Engineer: This site on methylmalonyl-CoA epimerase from Bacillales mixes hydrophobic side chains with many acidic ones, so a nanobody must cover greasy surface while accommodating charges that prefer water.

The target sequence is: MNPFLKKVDHVGIAVHSIEERLPYYQDLLGFELTEMDCLVQQEVKVAFLSSGEIDIELLEPIRDGGAVARFLSRKGEGIHHFALQVDDLESCLQAVNEKNASACLGPPVPGARGRTVAFLDPKLFGGVLVELCQRKNERCAE

The starting nanobody is: QVQLVETGGGLVQPGGSLRLSCTASGFNAHSKLATWYRQAPGKQRELVAVIDLEWGTHNYTDSVRGRFTISRDNTKNMVYLQMNSLKPEDTAVYYCNVNRSKSWGQGTQVTVSS

Co-folded model of the target and the binder:
């Protein structure tokens, strides 16, 4: 058992327009919009929706040619990734790297909600993009 | 069709300030994102700042955070980039974009002399 993995943190869904999709999650399913953010390094606008135990991240591209924009062009709207919460991202990535040196797509980067994230090669997971995310330590003043 | 006009560039000393303006016409009322990019000679165009025109959510690349401020005035269909504490490495042609338009304006030159 991997001691760093905690739970599914959220499911990320690529959309053309958060504004057009948001009412279905809010009005039909009762999700609450908890955060809106623009992630410059990942080139996406994101909206987080929560039902208490379930988090959905809607992703809208900031520009053409980014990863989410390319996903939309190839596959249309749909599930882009899911994220696994980890306690210590650097230790988790080190353990993953020791087992498969080509598993990580790149170094950790800032994510939404003050988190640090990294992505694993989707070829390892049958085409599914897996995100590992570490929550910001609240004791560190955020 | 979206038409973009950037203004406000110029020659400024290091530590100085400039305010860039972007006028966009022909875009849909449902347009949601405005961005500023810059391109220095011999380099690729890079994202500088982004703002959501409806909710006002915004962000910056690390190289300009704390020095640049993106803002909008939806009643005038204007987007601004206030640039403070300018450095020689900020020298570039600055472009705005709205709603990921494939059409680009001519840009506005910002030159920070050392």
């Amino acid at each position: 058992m991997n001691p760093f993995l905690k739970k599914v943190d959220h499911v990320g869904i690529a959309v053309h327009s958060i504004e057009e999709r948001l009412p279905y999650y809010q009005d039909l399913l009762g999700f609450e919009l908890t955060e809106m953010d623009c992630l410059v390094q990942q080139e996406v606008k994101v909206a987080f929706l929560s039902s208490g135990e379930i988090d959905i991240e809607l992703l809208e591209p900031i520009r053409d040619g980014g990863a989410v924009a390319r996903f939309l062009s190839r596959k249309g709207e749909g599930i882009h990734h899911f994220a696994l919460q980890v306690d210590d991202l650097e230790s988790c990535l080190q353990a993953v790297n020791e087992k498969n040196a080509s598993a990580c797509l790149g170094p950790p980067v800032p994510g939404a909600r003050g988190r640090t994230v990294a992505f694993l090669d989707p070829k390892l997971f049958g085409g599914v993009l897996v995100e590992l995310c570490q929550r910001k330590n609240e004791r560190c003043a955020e | 069709q979206v038409q973009l006009v950037e203004t406000g560039g110029g020659l400024v000393q290091p530590g100085g300030s400039l305010r860039l303006s972007c006028t966009a016409s022909g875009f849909n009322a449902h347009s949601k994102l405005a961005t500023w990019y810059r391109q220095a000679p011999g380099k690729q165009r890079e994202l500088v700042a982004v703002i959501d025109l409806e909710w006002g959510t915004h962000n910056y690349t690390d190289s300009v955070r704390g020095r640049f401020t993106i803002s909008r005035d939806n009643t005038k269909n204007m987007v601004y980039l206030q640039m403070n504490s300018l450095k020689p490495e900020d020298t570039a042609v600055y472009y705005c974009n709205v709603n990921r338009s494939k059409s680009w304006g001519q840009g506005t030159q910002v030159t920070v002399s050392s």

Where do they meet?

Analyst: Every structure and binding outcome here is computed rather than measured. Numbering runs sequentially along each chain, without an antibody scheme. The binder's CDR2 lies along the target's M36 to V40, its CDR1 residue L33 touches target I62, and its CDR3 residue R100 pairs with target E60 and D64.

Engineer: Which direction does predicted binding move with E54→K/T57→I/N99→E/S101→N?

Analyst: Upward, and this mutant becomes the current lead. In CDR2, E54 sits near the like charge of target E19, whereas lysine forms a salt bridge with it. I57 extends threonine's packing against target M36 and D37 to C38, which binder N59 stops resting against. In CDR3, E99 brings a negative charge near target E60, and position 101 still has no steady contact. The charge reversal and added hydrophobic surface plausibly help, but no swap is isolated.

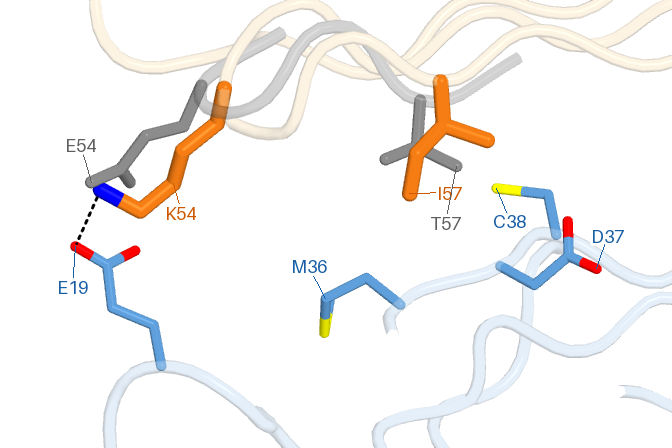
T57→I and E54→K beside target E19, M36, D37 and C38, with old side chains gray, new ones orange and target residues blue. In every panel, a dashed line is a polar contact in that particular model; a bond that most other predictions lack is treated as absent in the text.

Engineer: How would you tag A34→M/R100→K: better, worse or tie?

Analyst: Better, by prediction, so both swaps carry forward. K100 keeps arginine's salt bridge to target E60 and its packing against I62, but gives up P61, R63 and D64. It gains hydrogen bonds to the target backbone at H16 and I62, the latter through its own backbone. Binder Y37 and N59 gain hydrogen bonds to target E43 and D37 respectively, and binder E99 pairs with target K45, though K54 and I57 lose some packing. Position 34 in CDR1 has no steady contact either way, so any contribution from it is probably indirect.

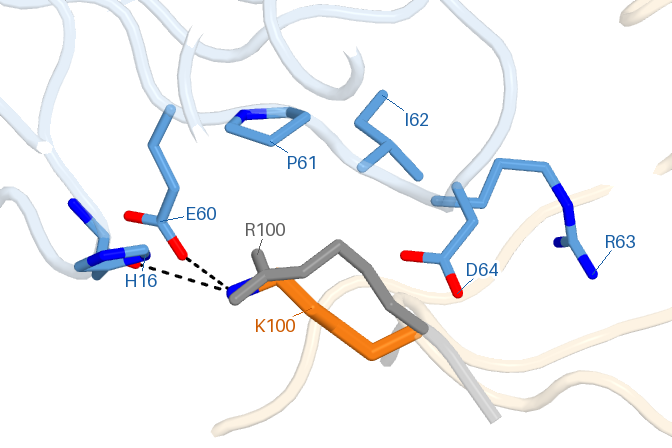
R100→K with target H16 and E60 through D64.

Engineer: True or false: with G56→R, the binder is no longer expected to bind as well as the current lead.

Analyst: False; it is predicted to bind better, and becomes the current lead. Neither glycine nor arginine at this CDR2 position touches the target steadily, and binder D52 loses its salt bridge to target K45. The contacts do not explain the gain.

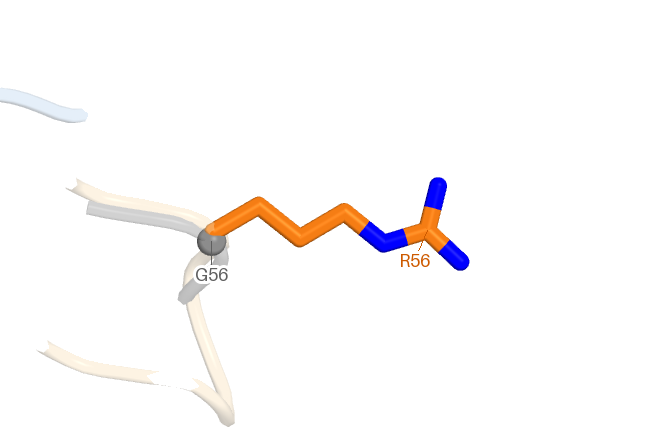
G56→R, with no target residue near enough to draw.

Engineer: Does N28→T/L53→T/W55→Y/K100→R render the binder less effective?

Analyst: Yes, far less effective in the prediction. Positions 28 and 53 stay out of contact. In CDR2, W55 spans target L22 and M36, while the smaller tyrosine reaches only M36. R100 keeps lysine's polar contacts and adds one to the backbone of target P61, but stops packing against E60. Binder Y37 loses packing against target E43, while V50 gains target V40. Thinner packing may be the cost, though four swaps share the result.

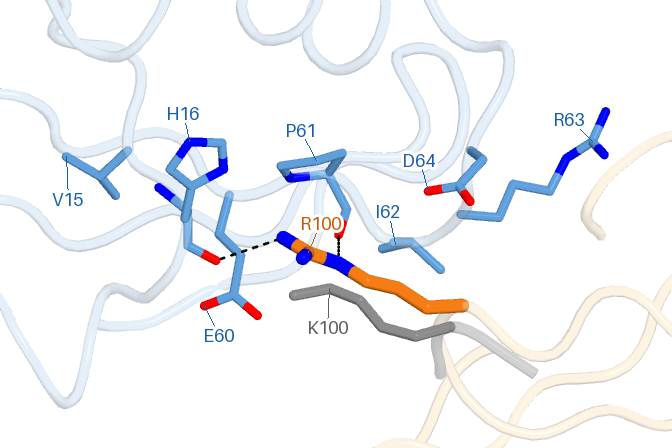
K100→R with target V15, H16 and E60 through D64.

Engineer: Could N59→F give the binder a tighter hold?

Analyst: No, the predicted hold is far looser. N59 in CDR2 hydrogen-bonds to target D37 and the C38 backbone, and rests against V40. The mutant has no reliable placement, so its contacts are unknown. Phenylalanine's ring cannot make those hydrogen bonds, which suggests that the compact polar amide matters.

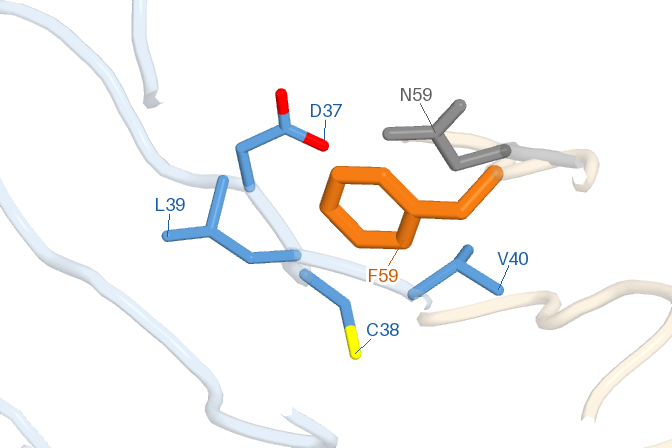
N59→F laid onto the earlier design's pose, beside target D37 through V40.

Engineer: Which way does predicted binding go with D52→H/I57→T?

Analyst: Steeply downward. In CDR2, D52 only grazes target K45, and histidine settles against C38 instead. I57 covers target M36, D37 and C38 in the current lead, and threonine trades that for a hydrogen bond to D37. Binder W55 gains target I18, but binder L33 loses C38 and Y37 loses its hydrogen bond to E43. The new contacts apparently fail to repay the losses, and either swap could be responsible.

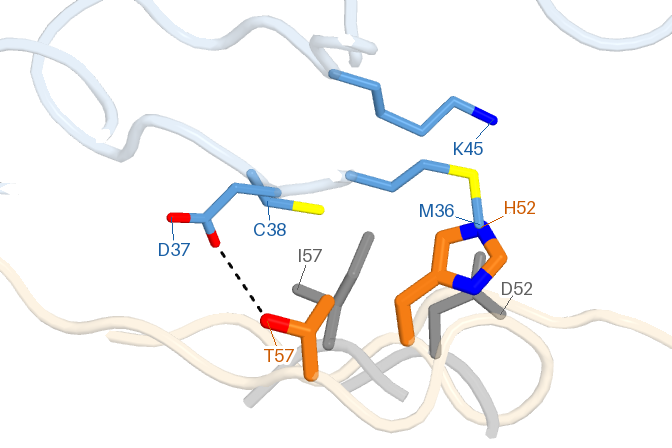
I57→T and D52→H near target M36, D37, C38 and K45.

Engineer: Better, worse or tie for L33→I/W55→M/I57→S/K102→F?

Analyst: Far worse, as modelled, with no dependable binding arrangement. In the current lead, binder L33 nestles against target C38, K45 and I62, W55 and I57 share target M36, and K102 in CDR3 pairs with target D64. The swaps reshape or shrink three packing side chains and remove a charge, so the cause cannot be narrowed to one.

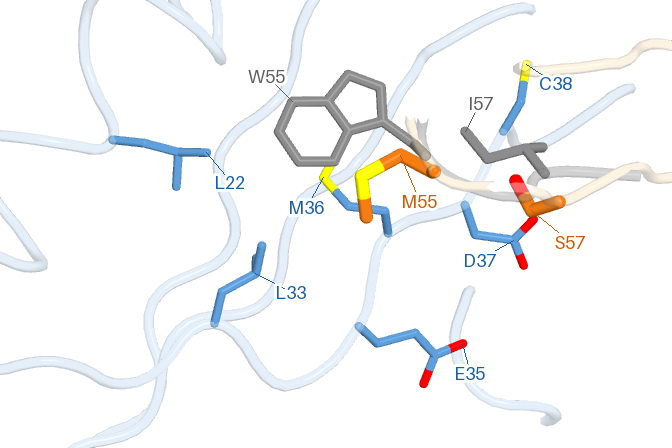
W55→M and I57→S overlaid on the earlier design's pose, with target L22, L33 and E35 through C38.

Engineer: True or false: with V50→M, predicted binding falls short of the current lead.

Analyst: True, it is computed to bind less well. V50 in CDR2 touches target C38, and methionine reaches L39 and V40 too. Binder D52 regains its salt bridge to target K45, but N59 loses its hydrogen bond to target D37 and K100 its packing against E60. The longer side chain may nudge the interface out of register, so more contact need not mean a better fit.

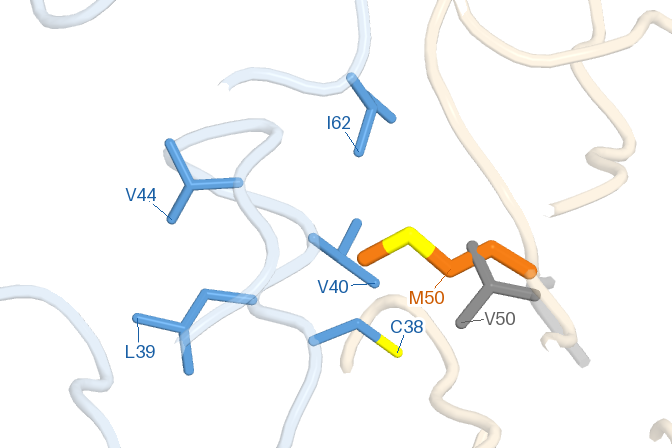
V50→M among target C38, L39, V40, V44 and I62.

Engineer: Does L33→F/W55→R/I57→T/K100→G make the binder less effective?

Analyst: Yes, far less by prediction, and no trustworthy complex emerges. Phenylalanine adds bulk where leucine fits against target C38, K45 and I62. Arginine and threonine bring polarity to the patch around target M36, and glycine removes the amine that pairs with target E60. Any of these could hurt.

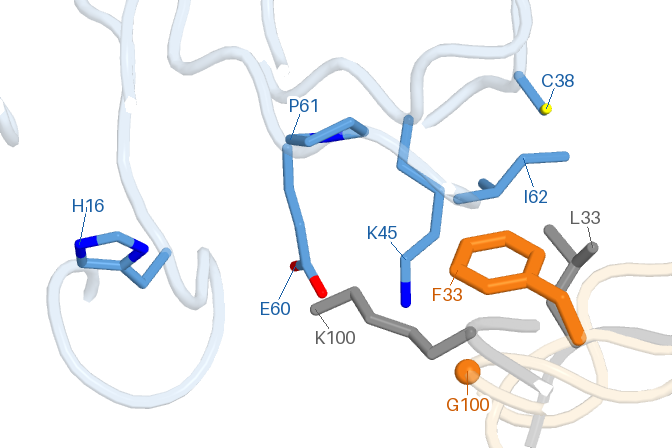
L33→F and K100→G placed on the earlier design's pose, near target H16, C38, K45 and E60 through I62.

Engineer: Could L33→V/V50→Y/I57→F/N59→S tighten the hold?

Analyst: No, the expected hold is much looser, and the mutant's position is uncertain. All four original side chains contact target C38. Two now shrink and two become aromatic, which probably spoils the fit along that strand. Serine may also be too short for asparagine's hydrogen bonds.

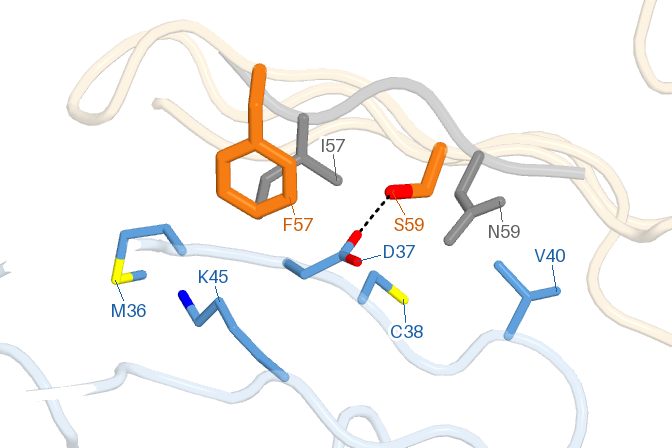
I57→F and N59→S with target M36, D37, C38, V40 and K45.

Engineer: Where does computed binding move with L33→R?

Analyst: Sharply downward, with no credible pose to inspect. This CDR1 leucine lies against target C38, I62 and K45. Arginine would put a longer, positively charged side chain into that packed spot beside a lysine, so both crowding and repulsion are plausible.

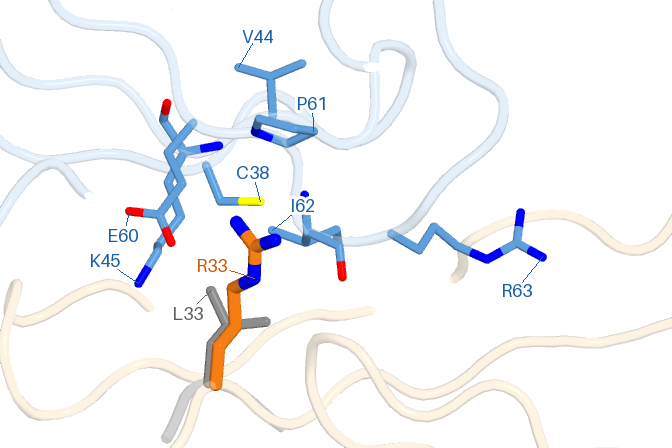
L33→R superposed on the earlier design's pose, among target C38, V44, K45 and E60 through R63.

Engineer: Tag T35→F/N59→Y as better, worse or tie.

Analyst: Worse by a wide predicted margin, and the binder finds no convincing placement. T35 in CDR1 only brushes target I62, while N59 bonds to target D37 and C38. Both aromatic replacements at 59 accompany a large drop, consistent with a need for the small amide, but F35 could contribute here.

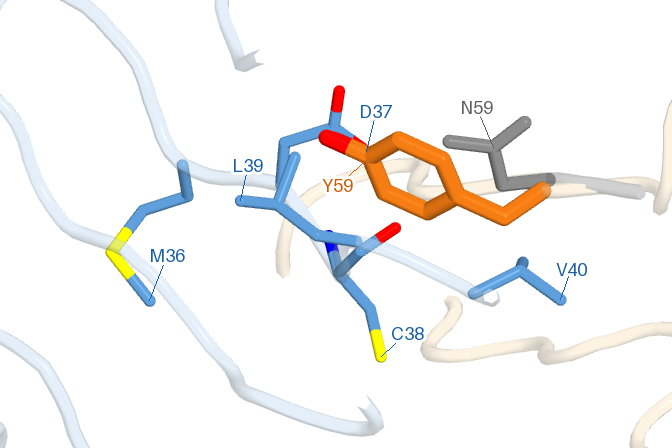
N59→Y laid onto the earlier design's pose, alongside target M36 through V40.

Engineer: True or false: N28→T/D52→E/W55→Y/K100→R is expected to bind less well than the current lead.

Analyst: True, predicted binding is weaker. Neither T28 nor E52 makes steady contact. Y55 again keeps target M36 and loses L22. R100 retains the salt bridge to target E60 but lacks lysine's packing there and the bonds to H16 and I62. Binder Y37 lets go of target E43 and binder L33 of K45, while V50 gains V40. Y55 and R100 appear together in both mutants that fall back with tyrosine, so their effects remain entangled.

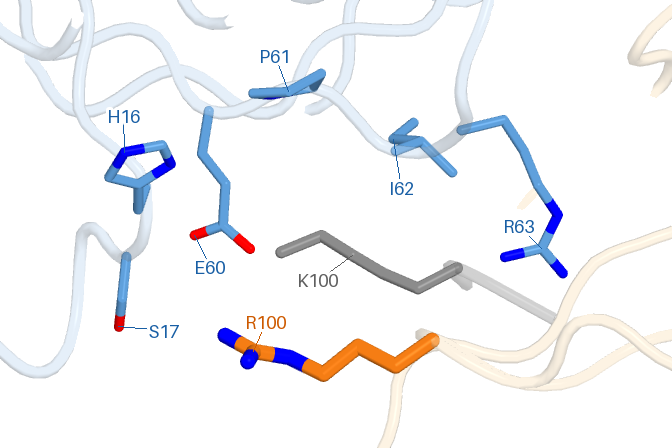
K100→R beside target H16, S17 and E60 through R63.

Engineer: Does W55→L/E99→D leave the binder less effective?

Analyst: Yes, less effective as modelled. Leucine keeps target M36 and exchanges L22 for I18 and K45. E99 pairs with target K45 and leans on I62, despite the nearby like charge of E60. Aspartate, one carbon shorter, makes no steady contact, perhaps for lack of reach. Binder L47, V50 and D52 gain packing while binder L33 and Y37 lose some, and neither swap can be singled out.

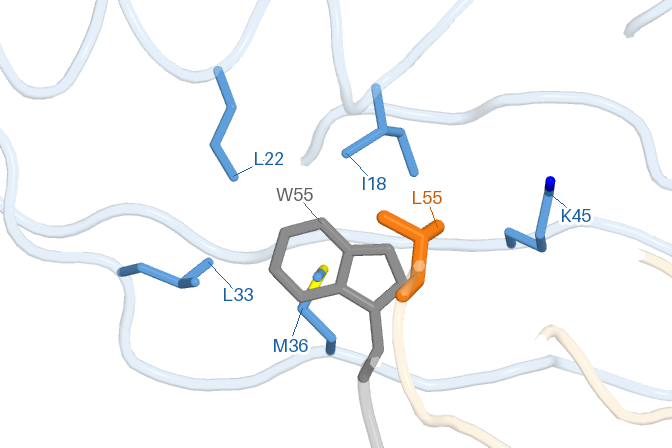
W55→L with target I18, L22, L33, M36 and K45.

Engineer: Could K102→N give a tighter hold?

Analyst: No, the predicted hold stays similar, and the current lead stands. The salt bridge to target D64 becomes a hydrogen bond, and binder D52 regains its pairing with target K45. A neutral polar partner may suffice for D64, or the regained pair may compensate.

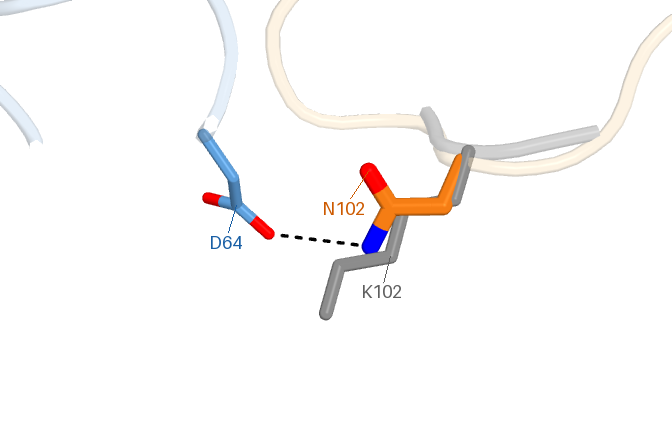
K102→N next to target D64.

Engineer: Which direction does predicted binding take with T35→F alone?

Analyst: Far downward. Phenylalanine packs against target I62, which threonine scarcely reaches, but the binder's framework residues Y37 and L47 both lose contact with target E43. The ring may act as a wedge, gaining one contact while prying the framework away.

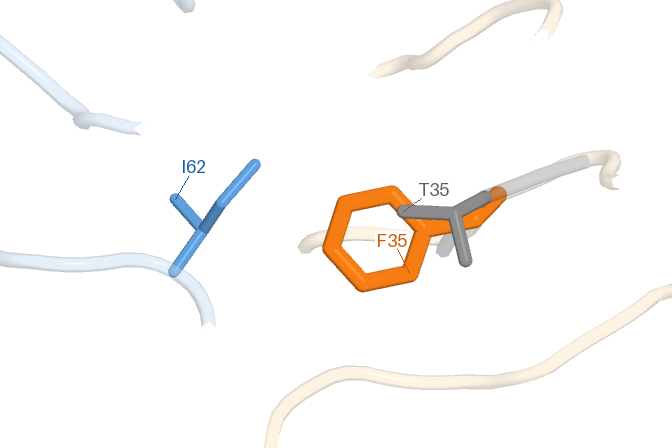
T35→F beside target I62.

Engineer: Which design comes out best overall?

Analyst: The one carrying A34→M/E54→K/G56→R/T57→I/N99→E/R100→K/S101→N. It is predicted to bind far better than the start, with a confidently modelled interface.

Its sequence is: QVQLVETGGGLVQPGGSLRLSCTASGFNAHSKLMTWYRQAPGKQRELVAVIDLKWRIHNYTDSVRGRFTISRDNTKNMVYLQMNSLKPEDTAVYYCNVEKNKSWGQGTQVTVSS

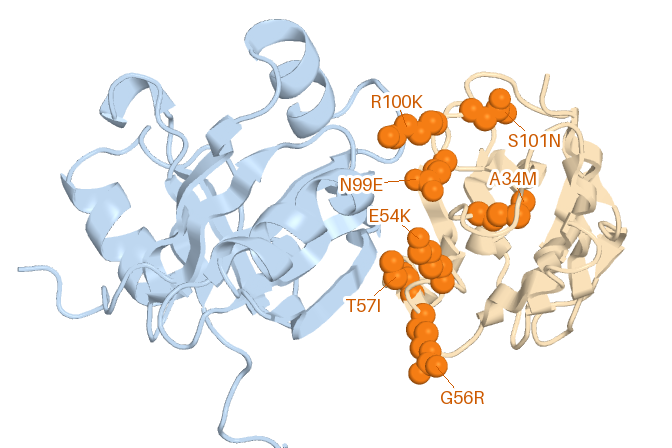
The final complex, with the target pale blue, the binder pale orange and side chains that differ from the start as orange spheres.

Engineer: What does this target want from a binder?

Analyst: The predictions favor closely fitted hydrophobic side chains: binder L33 and V50 against target C38, I57 along M36 to C38, and W55 across L22 and M36. They also favor hydrogen bonds from binder N59 to target D37 and C38, and from framework Y37 to target E43, with L47 packed alongside.

Around these, the favored design matches charges, pairing binder K54 with target E19, K100 with E60 and E99 with K45, though none of those swaps is tested alone. Binder position 102 accepts lysine or asparagine, and arginine is favored at 56 for no evident contact reason.

The predictions argue against arginine at binder position 33, aromatic rings at 35 or 59, and extra bulk at 50. Less certainly, because the swaps come in groups, they discourage replacing W55 or K100 and making 57 polar.